# Designing a nanobody against a CENP-V/GFA domain protein

The target is a CENP-V/GFA domain-containing protein from Gammaproteobacteria. Its site combines a short helix, parts of strands and several loops, including the end of the chain.

Target sequence: MANTASCLCGKITFFVQEFMSAVAHCHCTMCRKFHGAAFSTFAEVSLNHITFTRGEALLQSYVADNNSVRKFCKCCGSSLIFESAFNRSDNTIEVALAAFDHIETIKPNAHIYVANKAPWFEITDNIPQFKHFRV

Starting nanobody: QVQLQESGGGLVQPGGSLRLSCAASGFTFSKRSMYWVRQAPEKGLEWVSTINPKGDETYYKESVKGRFTVSRDNAKNTLYLQMNSLKPEDAAQYYCATRSLTKEDGGKLYRGQGTQVTVSS

In silico complex, binder last:
Amino acid sequence: MANTASCLCGKITFFVQEFMSAVAHCHCTMCRKFHGAAFSTFAEVSLNHITFTRGEALLQSYVADNNSVRKFCKCCGSSLIFESAFNRSDNTIEVALAAFDHIETIKPNAHIYVANKAPWFEITDNIPQFKHFRV
Amino acid sequence: QVQLQESGGGLVQPGGSLRLSCAASGFTFSKRSMYWVRQAPEKGLEWVSTINPKGDETYYKESVKGRFTVSRDNAKNTLYLQMNSLKPEDAAQYYCATRSLTKEDGGKLYRGQGTQVTVSS
Repeated sequence: MANTASCLCGKITFFVQEFMSAVAHCHCTMCRKFHGAAFSTFAEVSLNHITFTRGEALLQSYVADNNSVRKFCKCCGSSLIFESAFNRSDNTIEVALAAFDHIETIKPNAHIYVANKAPWFEITDNIPQFKHFRV
Repeated sequence: QVQLQESGGGLVQPGGSLRLSCAASGFTFSKRSMYWVRQAPEKGLEWVSTINPKGDETYYKESVKGRFTVSRDNAKNTLYLQMNSLKPEDAAQYYCATRSLTKEDGGKLYRGQGTQVTVSS
């Protein structure tokens, strides 16, 4: 059964056949500001394992100074896709874990950029923490 | 096991140039994307540049675009960074790096010991 996902309004849908092993909570200031949250949670996916089934043209991009690209539904604002320079060169992208309705087999395995962790949030799990990149 | 050795750092005046090299072994270099990252005192690791396995797609941090050029020689398992018009803010320890995409490594970034670039008048 493929892992199916959608934006909040349902106009963008996609599925992922298989996730790669990198699944991270990112505490960097860009992720906190972009998502209005203590961290973002994204999973890396090979480009040949993701298929948009509806509304791909509704994705809008924001390009940051470090060439990261965050793509969201222009209709409802749901953040769905993240692409870094690492991703592009490896033919991968990252997909928002929260966009999937049923995703019980994939669990985050890192907290990255904890040097920028929100002061009002406390990490209480045992997942490895990295000040910046996963190393 | 991944082994990376950076060289070519040194002291240069503002506006000067340096060419960094990185010798790679312990993996199939021609099949891996390669990266340059740097770390200045009191700062975290900062991505600088990326080059794909074939070497025909390159990416740069905005502040170094037009000044830095990444390249690779897959026959020699060597990665390069040509740094021109150097500024004091470019002073840092520079590392070449690659990612393991295996399940065990979870996208972990591997780097060498680095080479120091100092820019001073």

Nothing here is measured in a lab: every structure and every effect is a computer prediction. Numbering is sequential along each chain and follows no antibody scheme.

Initially, the binder's CDR1 meets target helix residues F86, S89 and D90, while CDR3 reaches from target M20 and E44 to R134 and V135. Framework residues also contribute. Each variant modifies the parent sequence, meaning the best binder design so far.

## G106->A

Binder G106, in CDR3, hydrogen-bonds through its backbone to target R134. Against the target, G106->A makes for a better predicted binder and is carried forward. Alanine keeps the bond and rests against target S21 and R134, so its methyl group probably fills a small gap.

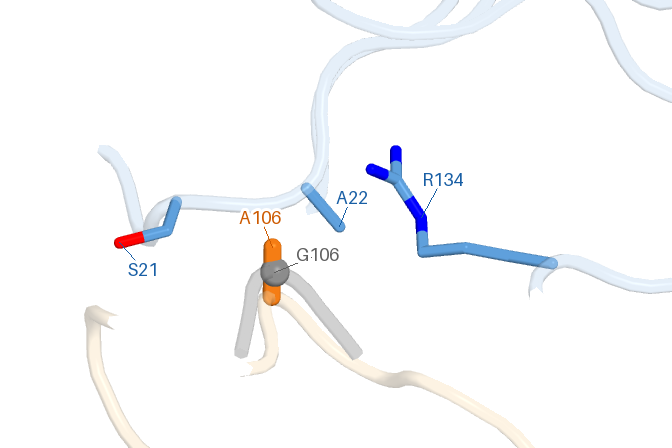
G106->A, with the old residue in gray, the new in orange, and target S21, A22 and R134 in blue. Each close-up shows one of several predicted models, with close polar atoms joined by dashes; a bond that most other predictions lack is treated as absent in the text.

## Y35->S and L101->F

Binder Y35, in CDR1, lies against target F86 and hydrogen-bonds to D90, while binder L101, in CDR3, contacts target M20 and D90. This variant is a keeper, predicted to bind better, and becomes the parent sequence. Serine only grazes target F86, and phenylalanine meets target M20 and E44. Less crowding at the helix or broader packing by the ring could explain the gain, but neither change can be credited alone.

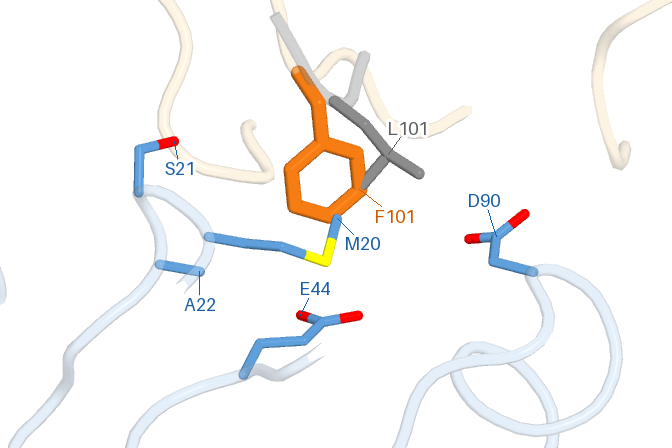
L101->F beside target M20, E44 and D90.

## K108->L

Binder K108, in CDR3, lies along target R134 and V135. With K108->L, the result is a looser predicted binder than the parent sequence. Leucine touches the same residues, and binder L109 gains contact with target V135, so the contacts do not explain the loss.

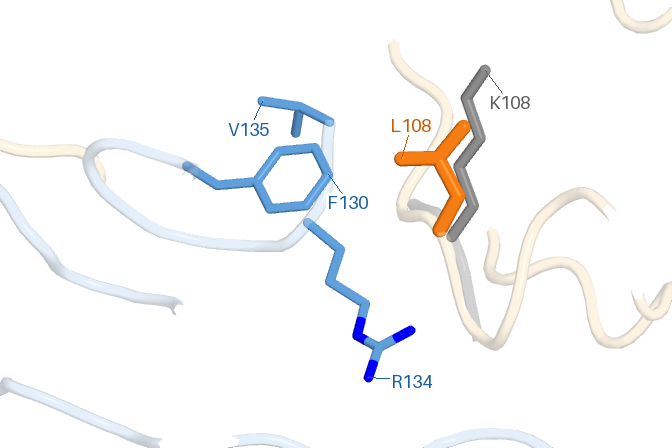
K108->L near target F130, R134 and V135.

## S35->R and D105->S

Binder S35 skims target F86, and binder D105, in CDR3, has no lasting target contact. Due to S35->R and D105->S, the modelled interaction is severely undermined. The variant cannot be placed reliably on the target. Arginine may crowd the helix, though this pair alone cannot separate the changes.

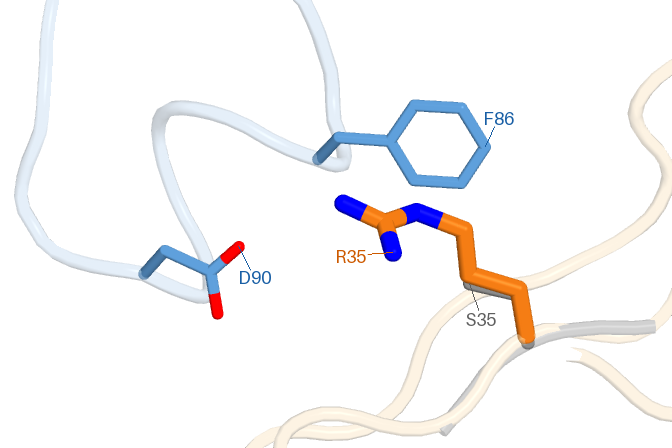
S35->R overlaid on the parent's pose, with target F86 and D90.

## L109->V

Binder L109, in CDR3, rests on target F133 and shares a backbone hydrogen bond with target R134. L109->V makes for a far worse predicted binder. No dependable arrangement of the complex emerges. The shorter valine, which branches next to the backbone, may fit the target's ring poorly.

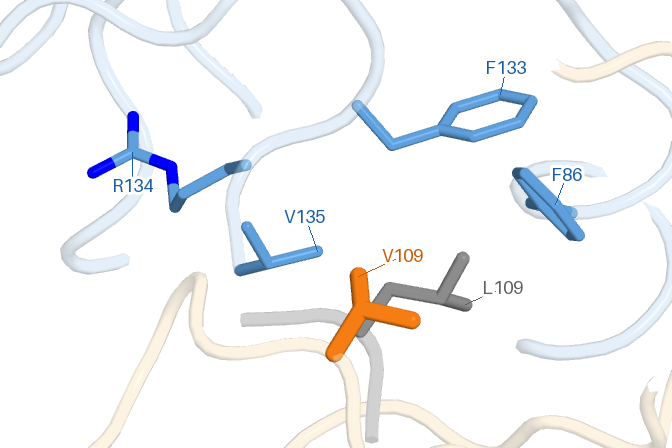
L109->V overlaid on the parent's pose, with target F86, F133, R134 and V135.

## K108->V

Binder K108 still contacts target R134 and V135. The K108->V variant is one to drop, as it is expected to bind worse. Like leucine, valine preserves these contacts. Lysine's charge or flexibility may therefore suit this end of the target better than a branched hydrocarbon does.

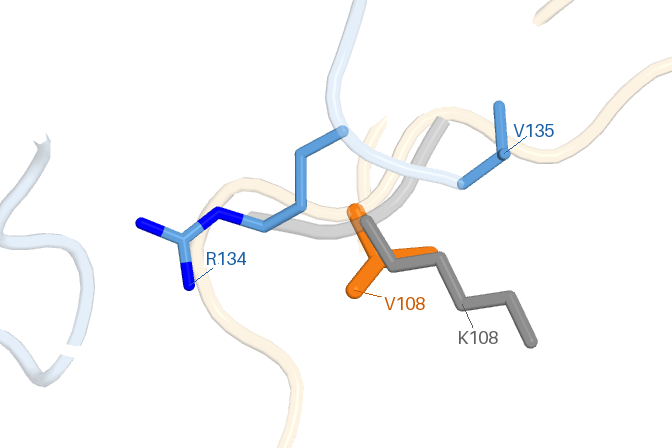
K108->V beside target R134 and V135.

## I51->N and D105->Q

Binder I51, in CDR2, brushes target S89, while binder D105 has no regular partner. With I51->N and D105->Q, predicted binding is about as tight as for the parent sequence, which stays in place. Asparagine still brushes target S89, glutamine just reaches target R134, and binder V37 gains contact with target F133. Both changed residues remain peripheral, which may explain the tolerance.

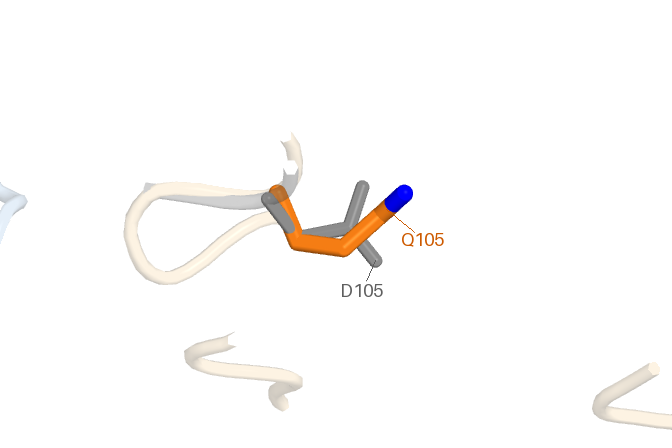
D105->Q, with no target residue close enough to draw.

## R99->I

Binder R99, in CDR3, forms salt bridges with target E44 and D90 and leans on F86. Due to R99->I, the predicted interaction is greatly weakened. The binder's placement becomes uncertain. Isoleucine has neither arginine's reach nor its positive charge, so it probably leaves the acidic residues unpaired.

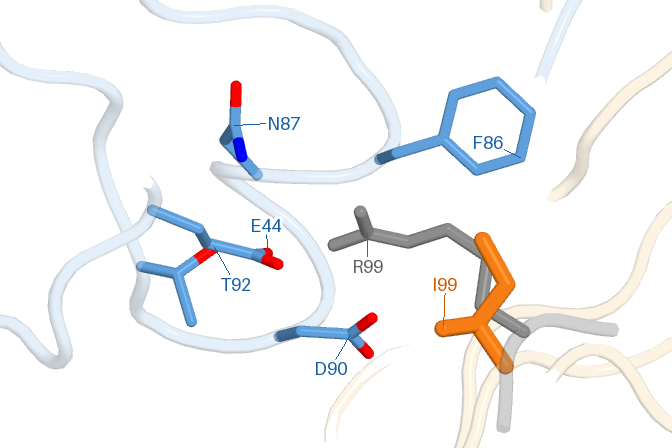
R99->I among target E44, F86 and D90.

## D105->H

Binder D105 makes no persistent contact with the target. D105->H makes for a much worse predicted binder. No trustworthy pose results, and no lost contact of the aspartate accounts for this. An effect on the shape of CDR3 is one possibility.

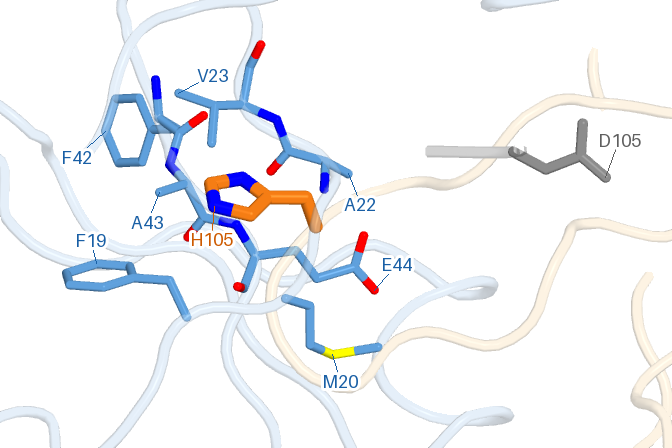
D105->H overlaid on the parent's pose, near target M20, A22, F42 and E44.

## Y59->N

Binder Y59, in CDR2, covers target helix residues A85, R88 and S89. The Y59->N variant is dropped, with far worse predicted binding. Asparagine makes only glancing contact with target N67, although binder S35 now meets target F86. A small amide apparently cannot replace the broad aromatic surface along the helix.

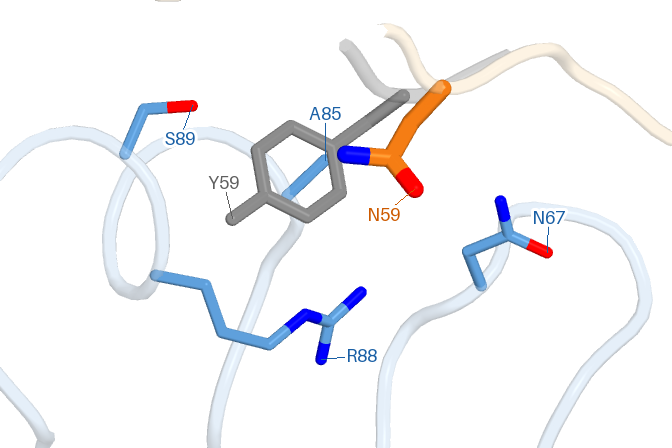
Y59->N with target N67, A85, R88 and S89.

## G107->N

Binder G107, in CDR3, lightly touches target S21 and R134. G107->N yields a far looser predicted binder than the parent sequence. Asparagine contacts target A22 and hydrogen-bonds to E44, and binder S35 meets target F86, but binder A106 loses its packing against target S21. Added contacts need not help: the loop may depend on glycine's small size or backbone freedom.

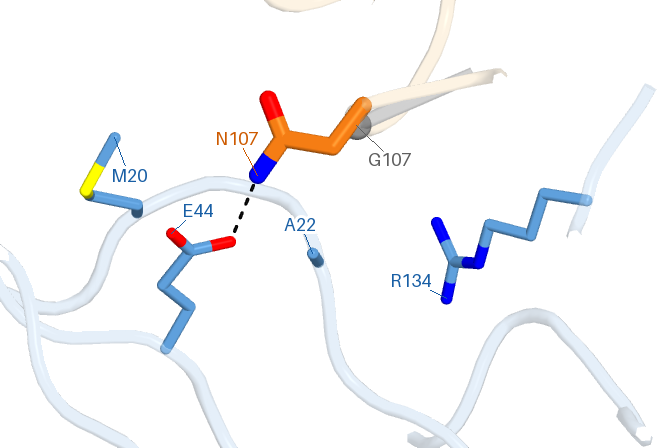
G107->N near target M20, A22, E44 and R134.

## L109->Y

Binder L109 sits against target F133, with its backbone bonded to that of target R134. Due to L109->Y, the computed interaction is badly undermined. Tyrosine retains these contacts, and both it and binder S35 gain packing against target F86, so the contacts offer no clear cause. Together with the valine result, this suggests a need for leucine's particular size and shape.

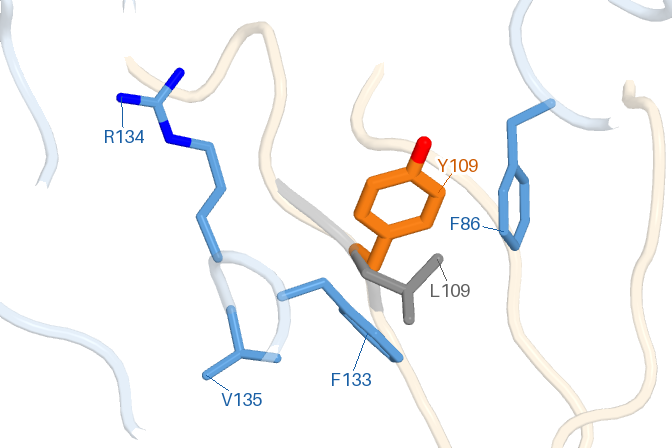
L109->Y among target F86, F133, R134 and V135.

## S35->R

Binder S35 only grazes target F86. On its own, S35->R makes for a far worse predicted binder. Again the complex has no reliable geometry, plausibly because arginine is too long or brings a positive charge near binder R99. This change suffices to explain the earlier paired loss, leaving the effect of D105->S unknown.

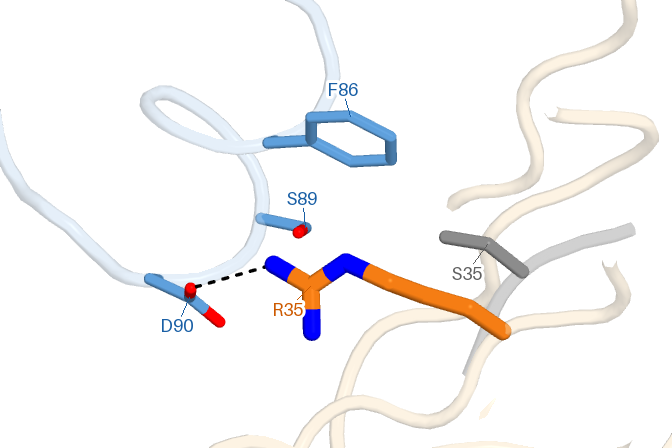
S35->R beside target F86, S89 and D90.

## D105->L

Binder D105 lacks a stable target partner. The D105->L variant is discarded, as it is predicted to bind much worse. Leucine finds no partner either, but contacts shift elsewhere. Binder K103 gains a salt bridge to target E18 and a backbone hydrogen bond to target S21, while binder Y59 and F101 lose target S89 and M20, respectively. Since glutamine is tolerated alongside I51->N and histidine is not tolerated, the loop may prefer a polar side chain without a ring.

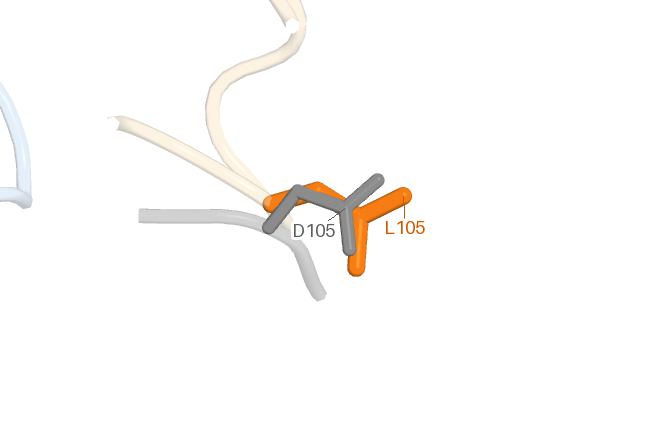
D105->L, with no target residue near enough to show.

## S33->G

Binder S33, in CDR1, hydrogen-bonds to target S89, including its backbone, and to D90. With S33->G, the result is a tighter predicted binder, which becomes the parent sequence. Glycine scarcely reaches either residue. Binder S35 now packs against target F86, and binder Y59 loses target S89. Removing the side chain may let CDR1 settle more comfortably, and hydrogen bonds can be worth little when their groups must first shed water.

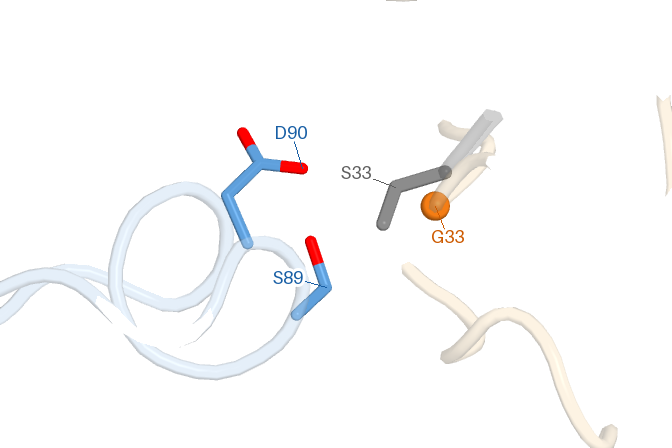
S33->G beside target S89 and D90.

## A106->P

Binder A106 contacts target S21 and R134, with a backbone hydrogen bond to the latter. Under A106->P, the predicted interaction is essentially undisturbed, and alanine stays. Proline keeps the bond and the S21 contact but trades packing on target R134 for N109, while binder F101 gains target A22. Either compact side chain seems able to fill this space.

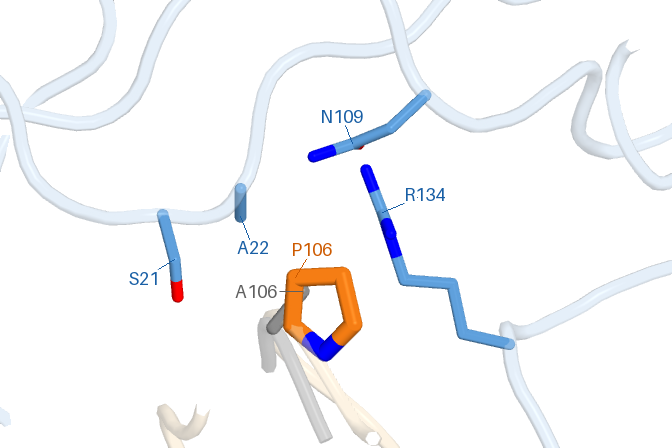
A106->P with target S21, A22, N109 and R134.

## R99->L and L109->I

Binder R99 pairs with target E44 and D90, binder L109 meets target F133 and the R134 backbone, and both touch target F86. Together, R99->L and L109->I make for a far worse predicted binder. Its position on the target is unresolved. Losing the charge is a likely cause, given R99->I, but the share of each change is unknown.

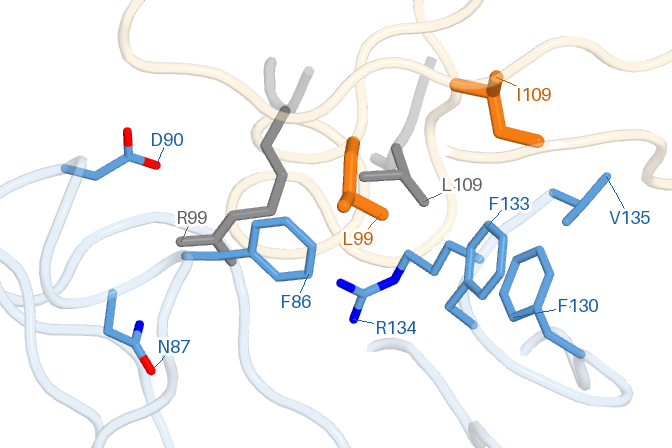
R99->L and L109->I near target F86, D90, F133 and R134.

## F101->H

Binder F101 lies against target M20 and E44. The F101->H variant is a keeper, expected to bind better. Histidine retains target M20 and exchanges E44 for packing and a hydrogen bond with target D90. A polar ring probably suits this boundary between a nonpolar residue and an acidic one.

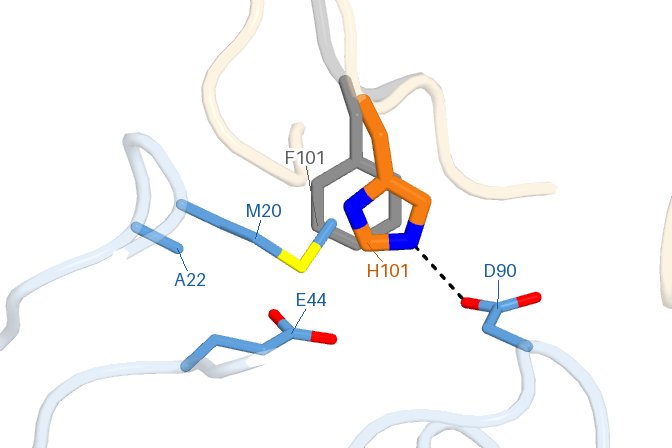
F101->H with target M20, A22, E44 and D90.

## What the target wants

The best design carries S33->G, Y35->S, L101->H and G106->A. It is predicted to bind far better than the starting nanobody, with a confidently modelled interface.

Final sequence: QVQLQESGGGLVQPGGSLRLSCAASGFTFSKRGMSWVRQAPEKGLEWVSTINPKGDETYYKESVKGRFTVSRDNAKNTLYLQMNSLKPEDAAQYYCATRSHTKEDAGKLYRGQGTQVTVSS

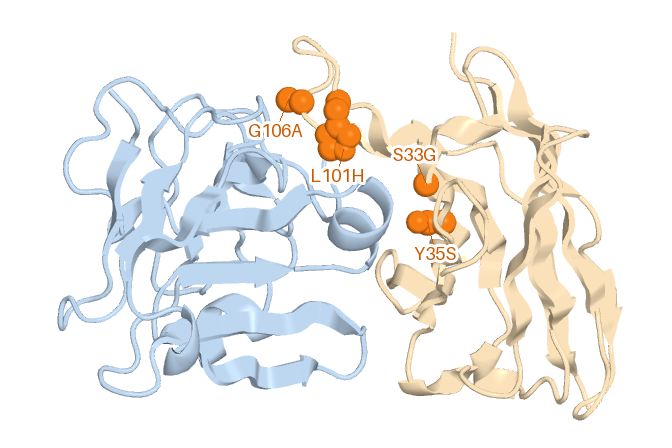
The final complex, with the target in pale blue, the binder in pale orange and side chains that differ from the start as orange spheres.

The predictions favor keeping binder R99 for the target's acidic E44 and D90, aromatic binder Y59 along the helix, and binder L109 against target F86 and F133. Framework residues L45 and W47 supply further packing, though no variant tests them.

Around this core, the favored binder has small residues at 33 and 35, the latter supported by a paired change. It has histidine at 101 to span target M20 and D90, alanine or proline at 106, glycine at 107 and lysine at 108. The predictions argue against arginine at 35, asparagine at 59 or 107, branched hydrocarbons at 99 or 108, and valine or tyrosine at 109. They also disfavor histidine or leucine at 105, even though the aspartate there makes no lasting contact with the target.